# Oily patches among charges: designing a minibinder for CymR

How do you hold a protein surface where oily side chains sit among charged ones? That is the problem posed by this site on CymR, a helix-turn-helix transcriptional regulator from Paracoccus. The target offers Trp123, Leu126, Ile127, Val143 and Val147 to cover, but also Glu120, Glu130, Asp136, Arg97 and Arg139, which do best with an opposite charge nearby. Binding effects here are predictions, made by scoring computer-modelled interfaces; nothing was measured.

Target, CymR: MITQKMKYALKAMLVLGDEAAQPHPEALTIEKIARRSDTPKRFLEQILLEIRNAGMVSSIRGRSGGYLLIKRPSDISISELLRLIDGPIAPLPCLSRRAYQRCEDCRDEASCRIRKVFAEIFWSYLILIESLTLEDMLRSEQVAEQVIGA

Starting binder, 94 residues: ESLAEELIELIEEILERASELKDEYEDNDFISEKIEEARERFEIILEIVEELDDDDDLDDDDIKYLIRKLKTKFEALVLVAAMFAAGGFGDDNQ

Folding the sequences together gives this model.
Amino acid sequence: MITQKMKYALKAMLVLGDEAAQPHPEALTIEKIARRSDTPKRFLEQILLEIRNAGMVSSIRGRSGGYLLIKRPSDISISELLRLIDGPIAPLPCLSRRAYQRCEDCRDEASCRIRKVFAEIFWSYLILIESLTLEDMLRSEQVAEQVIGA
Amino acid sequence: ESLAEELIELIEEILERASELKDEYEDNDFISEKIEEARERFEIILEIVEELDDDDDLDDDDIKYLIRKLKTKFEALVLVAAMFAAGGFGDDNQ
């Protein structure tokens, strides 16, 4: 489940990614990031600290200072950002690694069929989140949708 | 050694590696079927890319993006298959 903090982190990363795509990228102050991402500065201070410590942005001091993306958007996995901000991705209760053999859903054939449906849902979710990068979120719809169907 | 040839060679390598990955999970019907579905998807992508290349409809920026994206998608497949196997998801009861 995505928290409000993760939503704000994504919005901030999109603002920073849009700036990195400019011909002459500038470091963005926390005030500019907050305004453009519609994110409370209090959340943004915590988020920027965490993503800086993870090596995704750097802070630059001085009058032209601020934050700038230092990892390529194609190298920033959304699953890695999710784990950084919200912690481990929790599976559905009956699909957890530890709970599978104790899952009540597998005590009979109907429960096993239900579990298969949720396995399909969780597989599709994980494939999506593990293959999604910041670059994908920044691009307009083009050849990627026609070729990959992501 | 054009970018388009690099993309096509990458997809062909991915198809081979996906077949090997499917065999690795042959005892898990759910995981092996999901890998086969992914392999079939990559095969369709190869056909589309070859058609676009034949028509000169691929520019270099699109090809570079596709190369990065396809590598990421295959790496995701490998990771998710391993996560399901480690968790016992989709074992003999499915």

The starting binder meets the target mainly through its helices 2 and 3. Phe30, Val80 and Phe84 cover Trp123, while Lys34 forms a salt bridge with the target's Glu120. Ile45, Ile48 and Leu66 rest against Val147. Asp62, Arg68 and Lys69 pair with the target's Arg139, Glu135 and Asp136. Each design below changes the best one so far, the baseline, and its replacements are carried forward only if it is predicted to bind better.

1. Would you expect I45L, on the binder's helix 2, to loosen its hold on the target? No, the predicted hold is unchanged, and the baseline stays. Ile45 touches the target's Val147, whereas Leu45 keeps no steady contact. The modelled pose shifts, and the binder's Ile31 gains Trp123 as Ile48 loses Val147. One oily side chain has replaced another, which probably keeps the cost small.

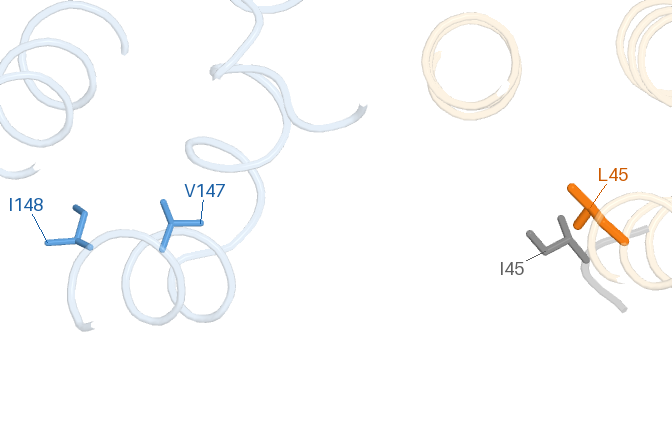
I45L with the target's Val147 and Ile148; the old side chain is gray, the new one orange and the target's residues blue. The close-ups each come from a single predicted structure, whose polar contacts are dashed; only those that persist from model to model count as bonds in the text.

2. Which direction does predicted binding move with F89Q, in the loop after helix 3? Nowhere; it stays flat, so the baseline stands. Phe89 touches the target's Phe122, one aromatic ring against another, while polar Gln89 has no steady partner. The lost contact was probably contributing little.

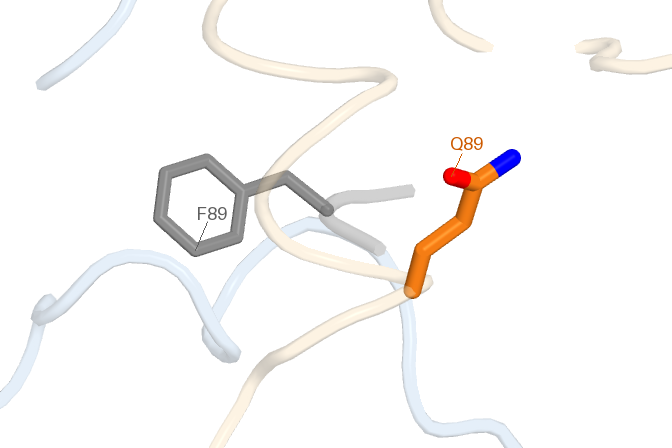
F89Q, with the old binder laid onto the new pose; no target residue is close enough to be drawn.

3. Hypothetically, would R41S, on helix 2, make this binder worse at binding the target or better? Neither, by prediction, and the baseline is kept. Arg41 has no steady target contact, and Ser41 only grazes Ala150. Elsewhere, the binder's Ile31 gains Trp123. The smaller serine gives up no established contact, which may be why little changes.

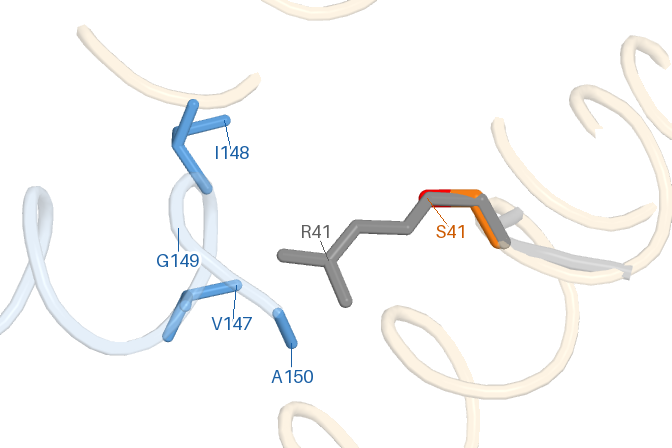
R41S with the target's Val147, Ile148, Gly149 and Ala150.

4. Which better describes the Y65R variant, changed on helix 3: a stronger binder than the baseline, or a weaker one? A weaker one, by prediction, so Tyr65 stays. Tyr65 touches the target's Glu135, Arg139 and Ala144 and hydrogen-bonds to Asp136. Arg65 keeps only Arg139, and the binder's Asp62 loses its salt bridge to that same residue. Two positive charges brought together probably repel.

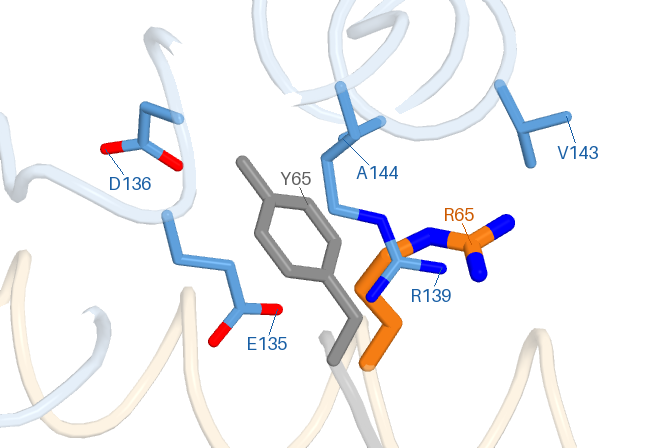
Y65R with the target's Glu135, Asp136, Arg139, Val143 and Ala144.

5. If it isn't too much trouble, could you say whether I48E, L66D, K69Y and L79S together are likely to hurt the interaction with the target? Yes, they are predicted to hurt it, and none is kept. Glu48 loses Val147 and Ser79 loses Glu130. Asp66 trades Val147 and Ile148 for a hydrogen bond to Gln146. Tyr69 touches Gln146 but gives up the salt bridge that Lys69 made with Asp136. Acids probably suit oily Val147 poorly, though the four changes can't be separated.

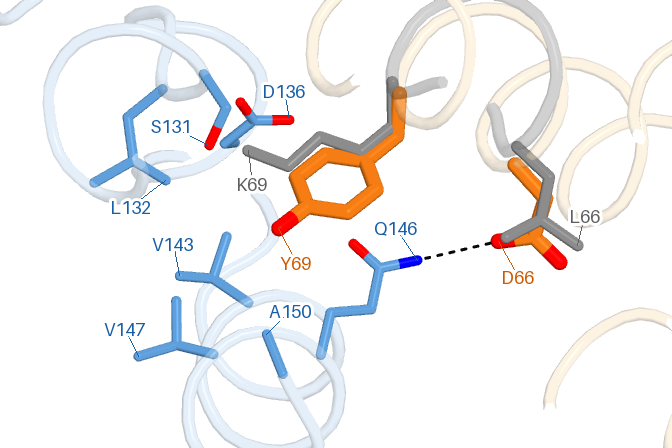
K69Y and L66D with the target's Ser131, Leu132, Asp136, Val143, Gln146, Val147 and Ala150.

6. Would you expect L52F, on helix 2, to loosen the binder's hold? No, the hold is predicted to be unchanged, and the baseline remains. Leu52 only brushes the target's Val147, and Phe52 finds no steady contact despite its larger ring. Nearby, Ile48 also loses Val147. Position 52 probably had little to lose.

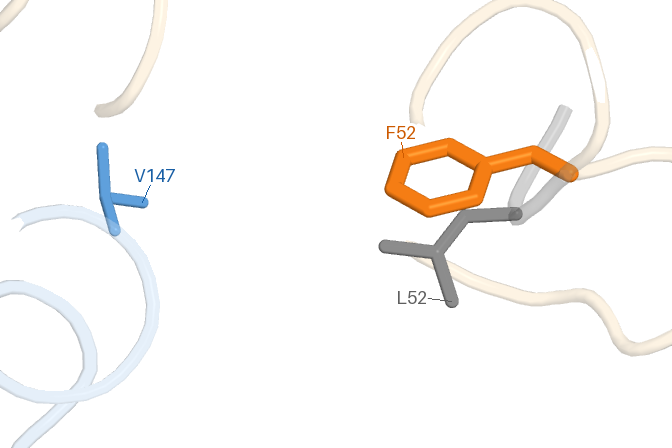
L52F with the target's Val147.

7. Which way does predicted binding go with A76Y, on helix 3? Steeply downward, so Ala76 stays. Both Ala76 and Tyr76 touch the target's Glu130 and Ser131, so the damage shows elsewhere: the binder's Ile45 loses Val147 and Leu79 loses Glu130, despite new contacts from Ile31 to Trp123 and Phe89 to Lys116. Tyrosine is probably too bulky here.

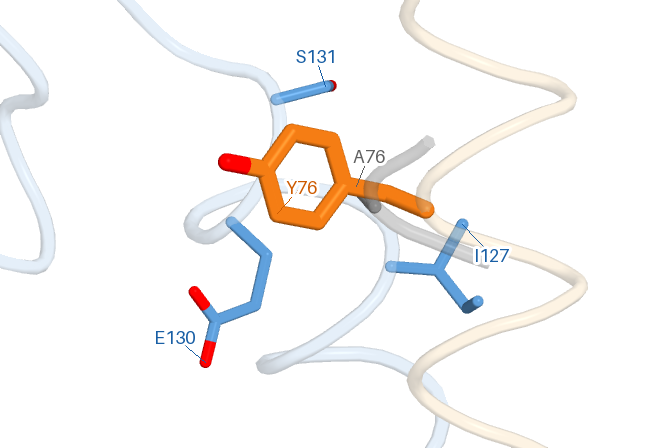
A76Y with the target's Ile127, Glu130 and Ser131.

8. Hypothetically, would A76L make this binder worse at binding the target or better? Worse, by prediction, and the baseline is unchanged. Leu76 also keeps Glu130 and Ser131, while Ile45 and Leu79 again lose their contacts and Lys73 loses Ile148. Leucine is oily, as alanine is, so size looks the likelier problem.

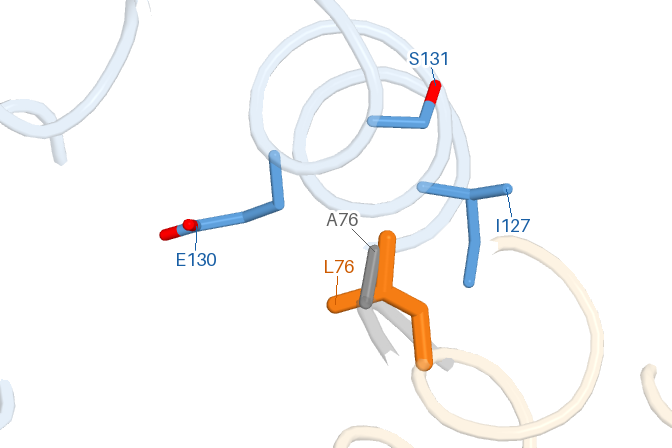
A76L with the target's Ile127, Glu130 and Ser131.

9. Which better describes the variant with T72N, K73I and M83D on helix 3 and F89Y in the loop: a stronger binder than the baseline, or a weaker one? A stronger one, by prediction, and all four replacements carry forward into a new baseline. Asn72 keeps Thr72's contact with Ser131. Ile73 touches Ser131 as well as Ile148. Asp83 gives up Leu126 for a salt bridge with the target's Arg97, and Tyr89 moves from Phe122 to Arg115 and Ala119. The new pairing of opposite charges plausibly helps, but the pose shifts too, and the gain can't be divided among the four.

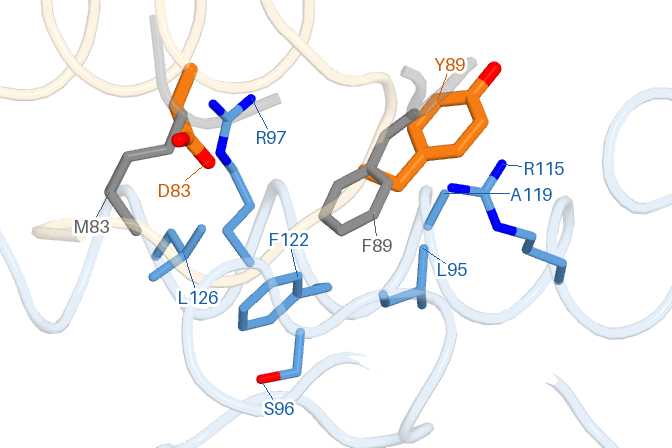
F89Y and M83D with the target's Leu95, Ser96, Arg97, Arg115, Ala119, Phe122 and Leu126.

10. Could you let me know, if it's no trouble, whether I48D, L52N, K69E and F84Y together are likely to hurt the interaction? Yes, a weaker interaction is predicted, and all four are dropped. Asp48 loses Val147 and Asn52 loses Gln146. Glu69 sits near the target's Asp136, where Lys69 had made a salt bridge. Tyr84 keeps Phe84's contacts and adds hydrogen bonds to the backbone of Ala119 and Trp123. Like charges at position 69 are a probable cause, but not an isolated one.

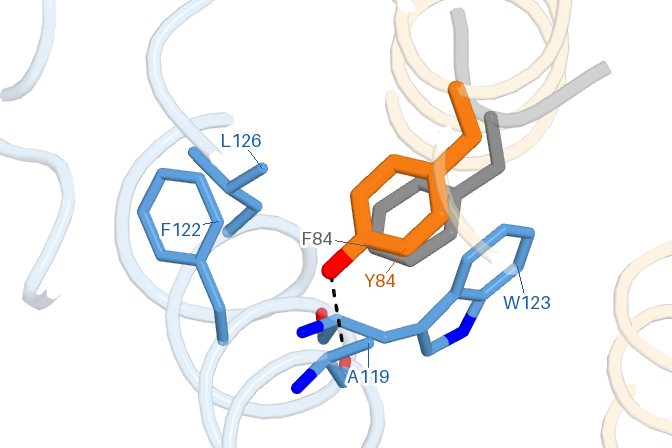
F84Y with the target's Ala119, Phe122, Trp123 and Leu126.

11. Would you expect G87I, late in helix 3, to loosen the binder's hold? No, it is predicted to tighten it, and Ile87 joins the baseline. Gly87 barely reaches the target's Arg115, whereas Ile87 rests against Leu95 and Arg97. This replacement was made alone, so the predicted gain belongs to it. Glycine has no side chain to offer, and an oily one probably suits Leu95.

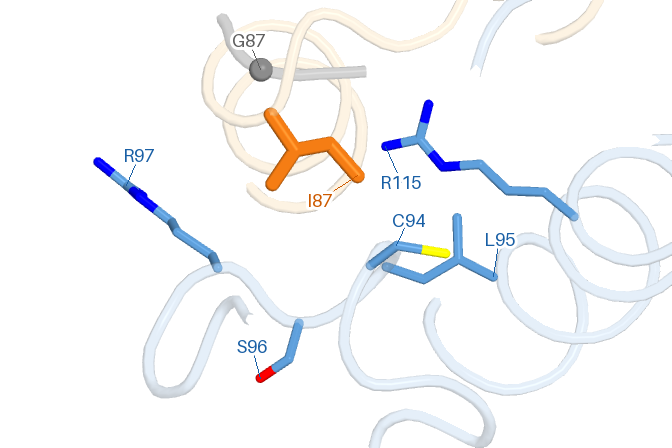
G87I with the target's Cys94, Leu95, Ser96, Arg97 and Arg115.

12. Which direction does predicted binding move with I44R, on helix 2? Nowhere; the baseline holds. Neither Ile44 nor Arg44 makes steady contact with the target, though the binder's Arg41 gains a hydrogen bond to the backbone of Ile148. A position without a partner probably has little influence on the interface.

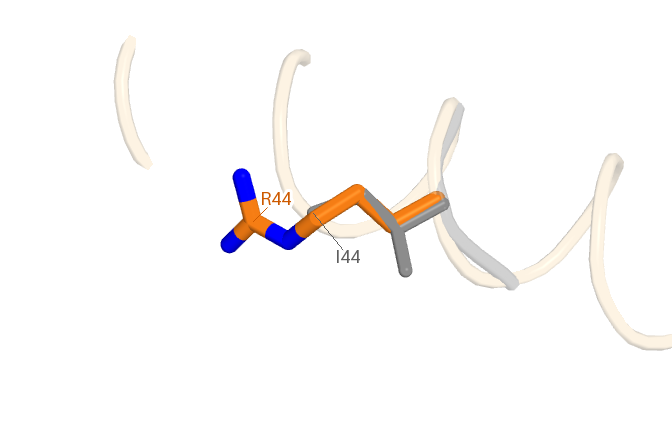
I44R; no target residue is close enough to be drawn.

13. Hypothetically, would D61E, at the start of helix 3, make this binder worse or better at binding the target? Neither, by prediction, so Asp61 stays. Both side chains just graze the target's Arg139. They carry the same negative charge, which probably explains the flat result.

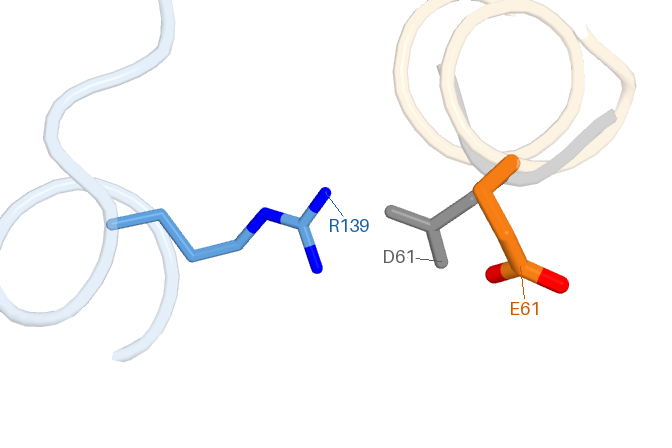
D61E with the target's Arg139.

14. Is the I45M variant a stronger binder than the baseline, or a weaker one? Neither; it is predicted to bind equivalently, and Ile45 is retained. In this baseline Ile45 touches Val147 and Ile148, and Met45 keeps only Val147. Around it, the binder's Leu66 gains Ala144 and Ile148 but loses Val143. Methionine is also nonpolar, so the swap is probably a mild one.

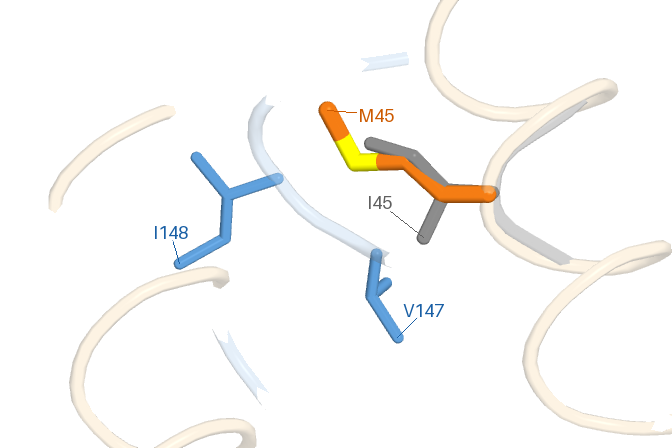
I45M with the target's Val147 and Ile148.

15. Might I ask whether R41H is likely to hurt the interaction with the target? Yes, it is predicted to, and Arg41 stays. Arg41 only brushes Ile148, and His41 has no steady contact. The larger losses are among its neighbors on the binder: Ile48 loses Val147, Leu52 loses Gln146 and Lys69 loses Ile148. The contacts don't explain why histidine costs more here than serine did in the earlier baseline.

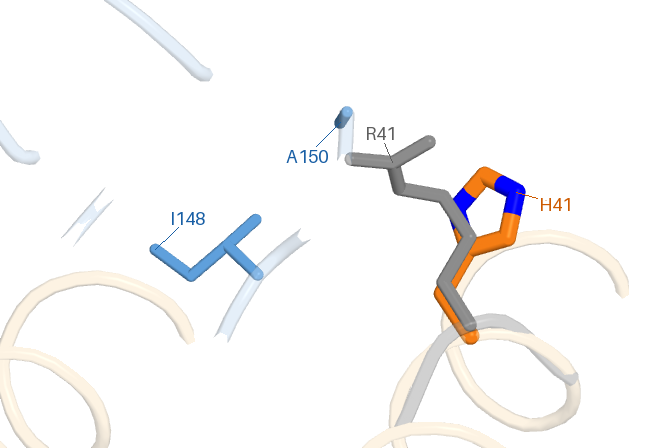
R41H with the target's Ile148 and Ala150.

16. Would you expect K34I on helix 2, with A76S, L79Y and A81V on helix 3, to loosen the binder's hold? Yes, by a wide margin in the prediction, and none is kept. Ile34 still touches Trp123 but loses the salt bridge with Glu120. Ser76 gains Ile127 and hydrogen bonds to the backbone of Glu130 and Ser131. Tyr79 and Val81 make slight contact or none, and Ile31 loses Trp123. Leaving Glu120 without its partner may matter most, but the combination hides each share.

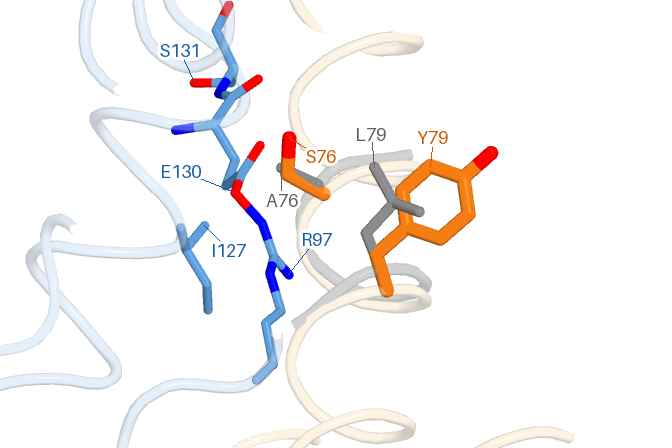
A76S and L79Y with the target's Arg97, Ile127, Glu130 and Ser131.

17. Which direction does predicted binding move with I45V, D61L, L66V and D83M together? Sharply downward, so the baseline stays. The model finds no trustworthy placement for this variant, so its contacts can't be read. In the baseline, Ile45 and Leu66 cover Val147, Asp61 grazes Arg139, and Asp83 forms a salt bridge with Arg97 despite lying near Glu130. Losing two negative charges near arginines may contribute, but no single change can be blamed.

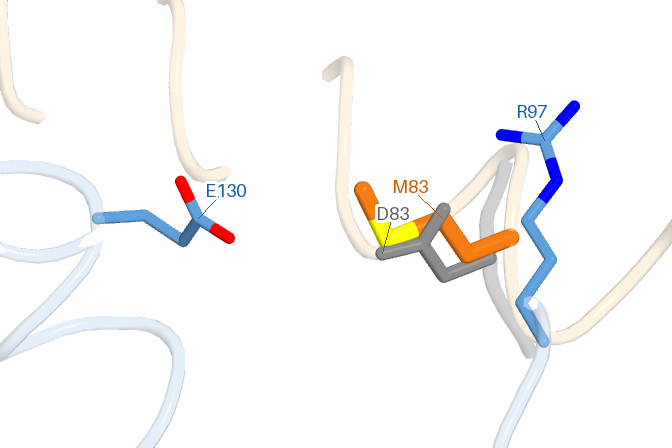
D83M, with the variant laid onto the earlier design's pose, near the target's Arg97 and Glu130.

18. Hypothetically, would I31V, D61T, K69H and V80F together make this binder worse or better at binding the target? Far worse, by prediction, and all four are dropped. Again there is no reliable pose to interpret. In the baseline, Ile31 touches Trp123, Val80 covers Trp123, Leu126 and Ile127, and Lys69 holds Asp136 through a salt bridge. Phenylalanine may be too large at position 80, but this design can't settle that.

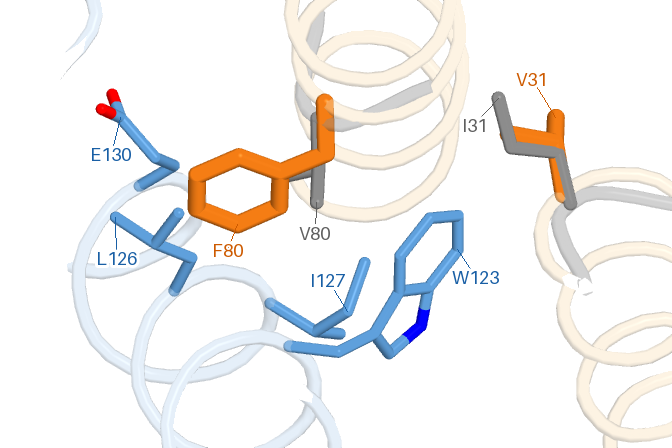
V80F and I31V, with the variant laid onto the earlier design's pose, near the target's Trp123, Leu126, Ile127 and Glu130.

The overall best is the design that added G87I to T72N, K73I, M83D and F89Y. It is predicted to bind far better than the starting binder, through a confidently modelled interface. Whether it binds in reality is unknown.

Final binder: ESLAEELIELIEEILERASELKDEYEDNDFISEKIEEARERFEIILEIVEELDDDDDLDDDDIKYLIRKLKNIFEALVLVAADFAAIGYGDDNQ

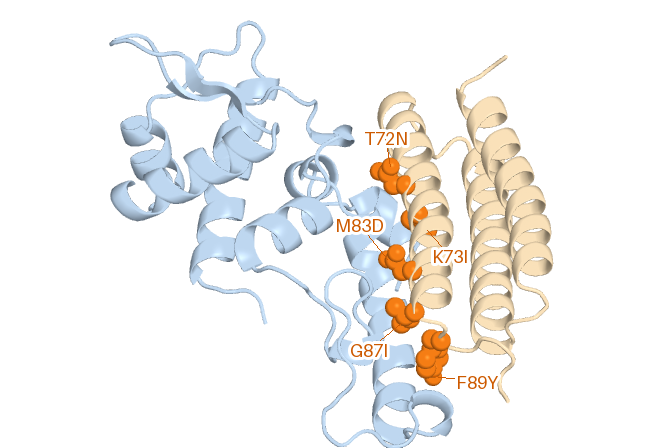
The whole final complex, with the target pale blue, the binder pale orange and the side chains that differ from the start shown as orange spheres.

What does this target want from a binder? Around Trp123, the predictions favor oily or aromatic side chains at binder positions 30, 31, 80 and 84, with Lys34 answering Glu120. Near Val147, they favor oily side chains at 45, 48 and 66. Position 45 accepts leucine or methionine, while acids at 48 and 66 appear only in weaker combinations.

Charge needs matching. Asp62, Arg68 and Lys69 each face an opposite charge, and every design that replaced Lys69 fared worse, though always alongside other changes. Arginine at 65 is best avoided, since it meets Arg139. Asp83 suits Arg97, although its value was never isolated.

Size matters at position 76: tyrosine and leucine each weakened predicted binding alone, so a small residue looks safest, with serine untested by itself. The clearest single gain is an oily side chain at 87, beside Leu95. Positions 44, 52 and 61 tolerated the single replacements tried, as did 89, while 41 accepted serine but not histidine.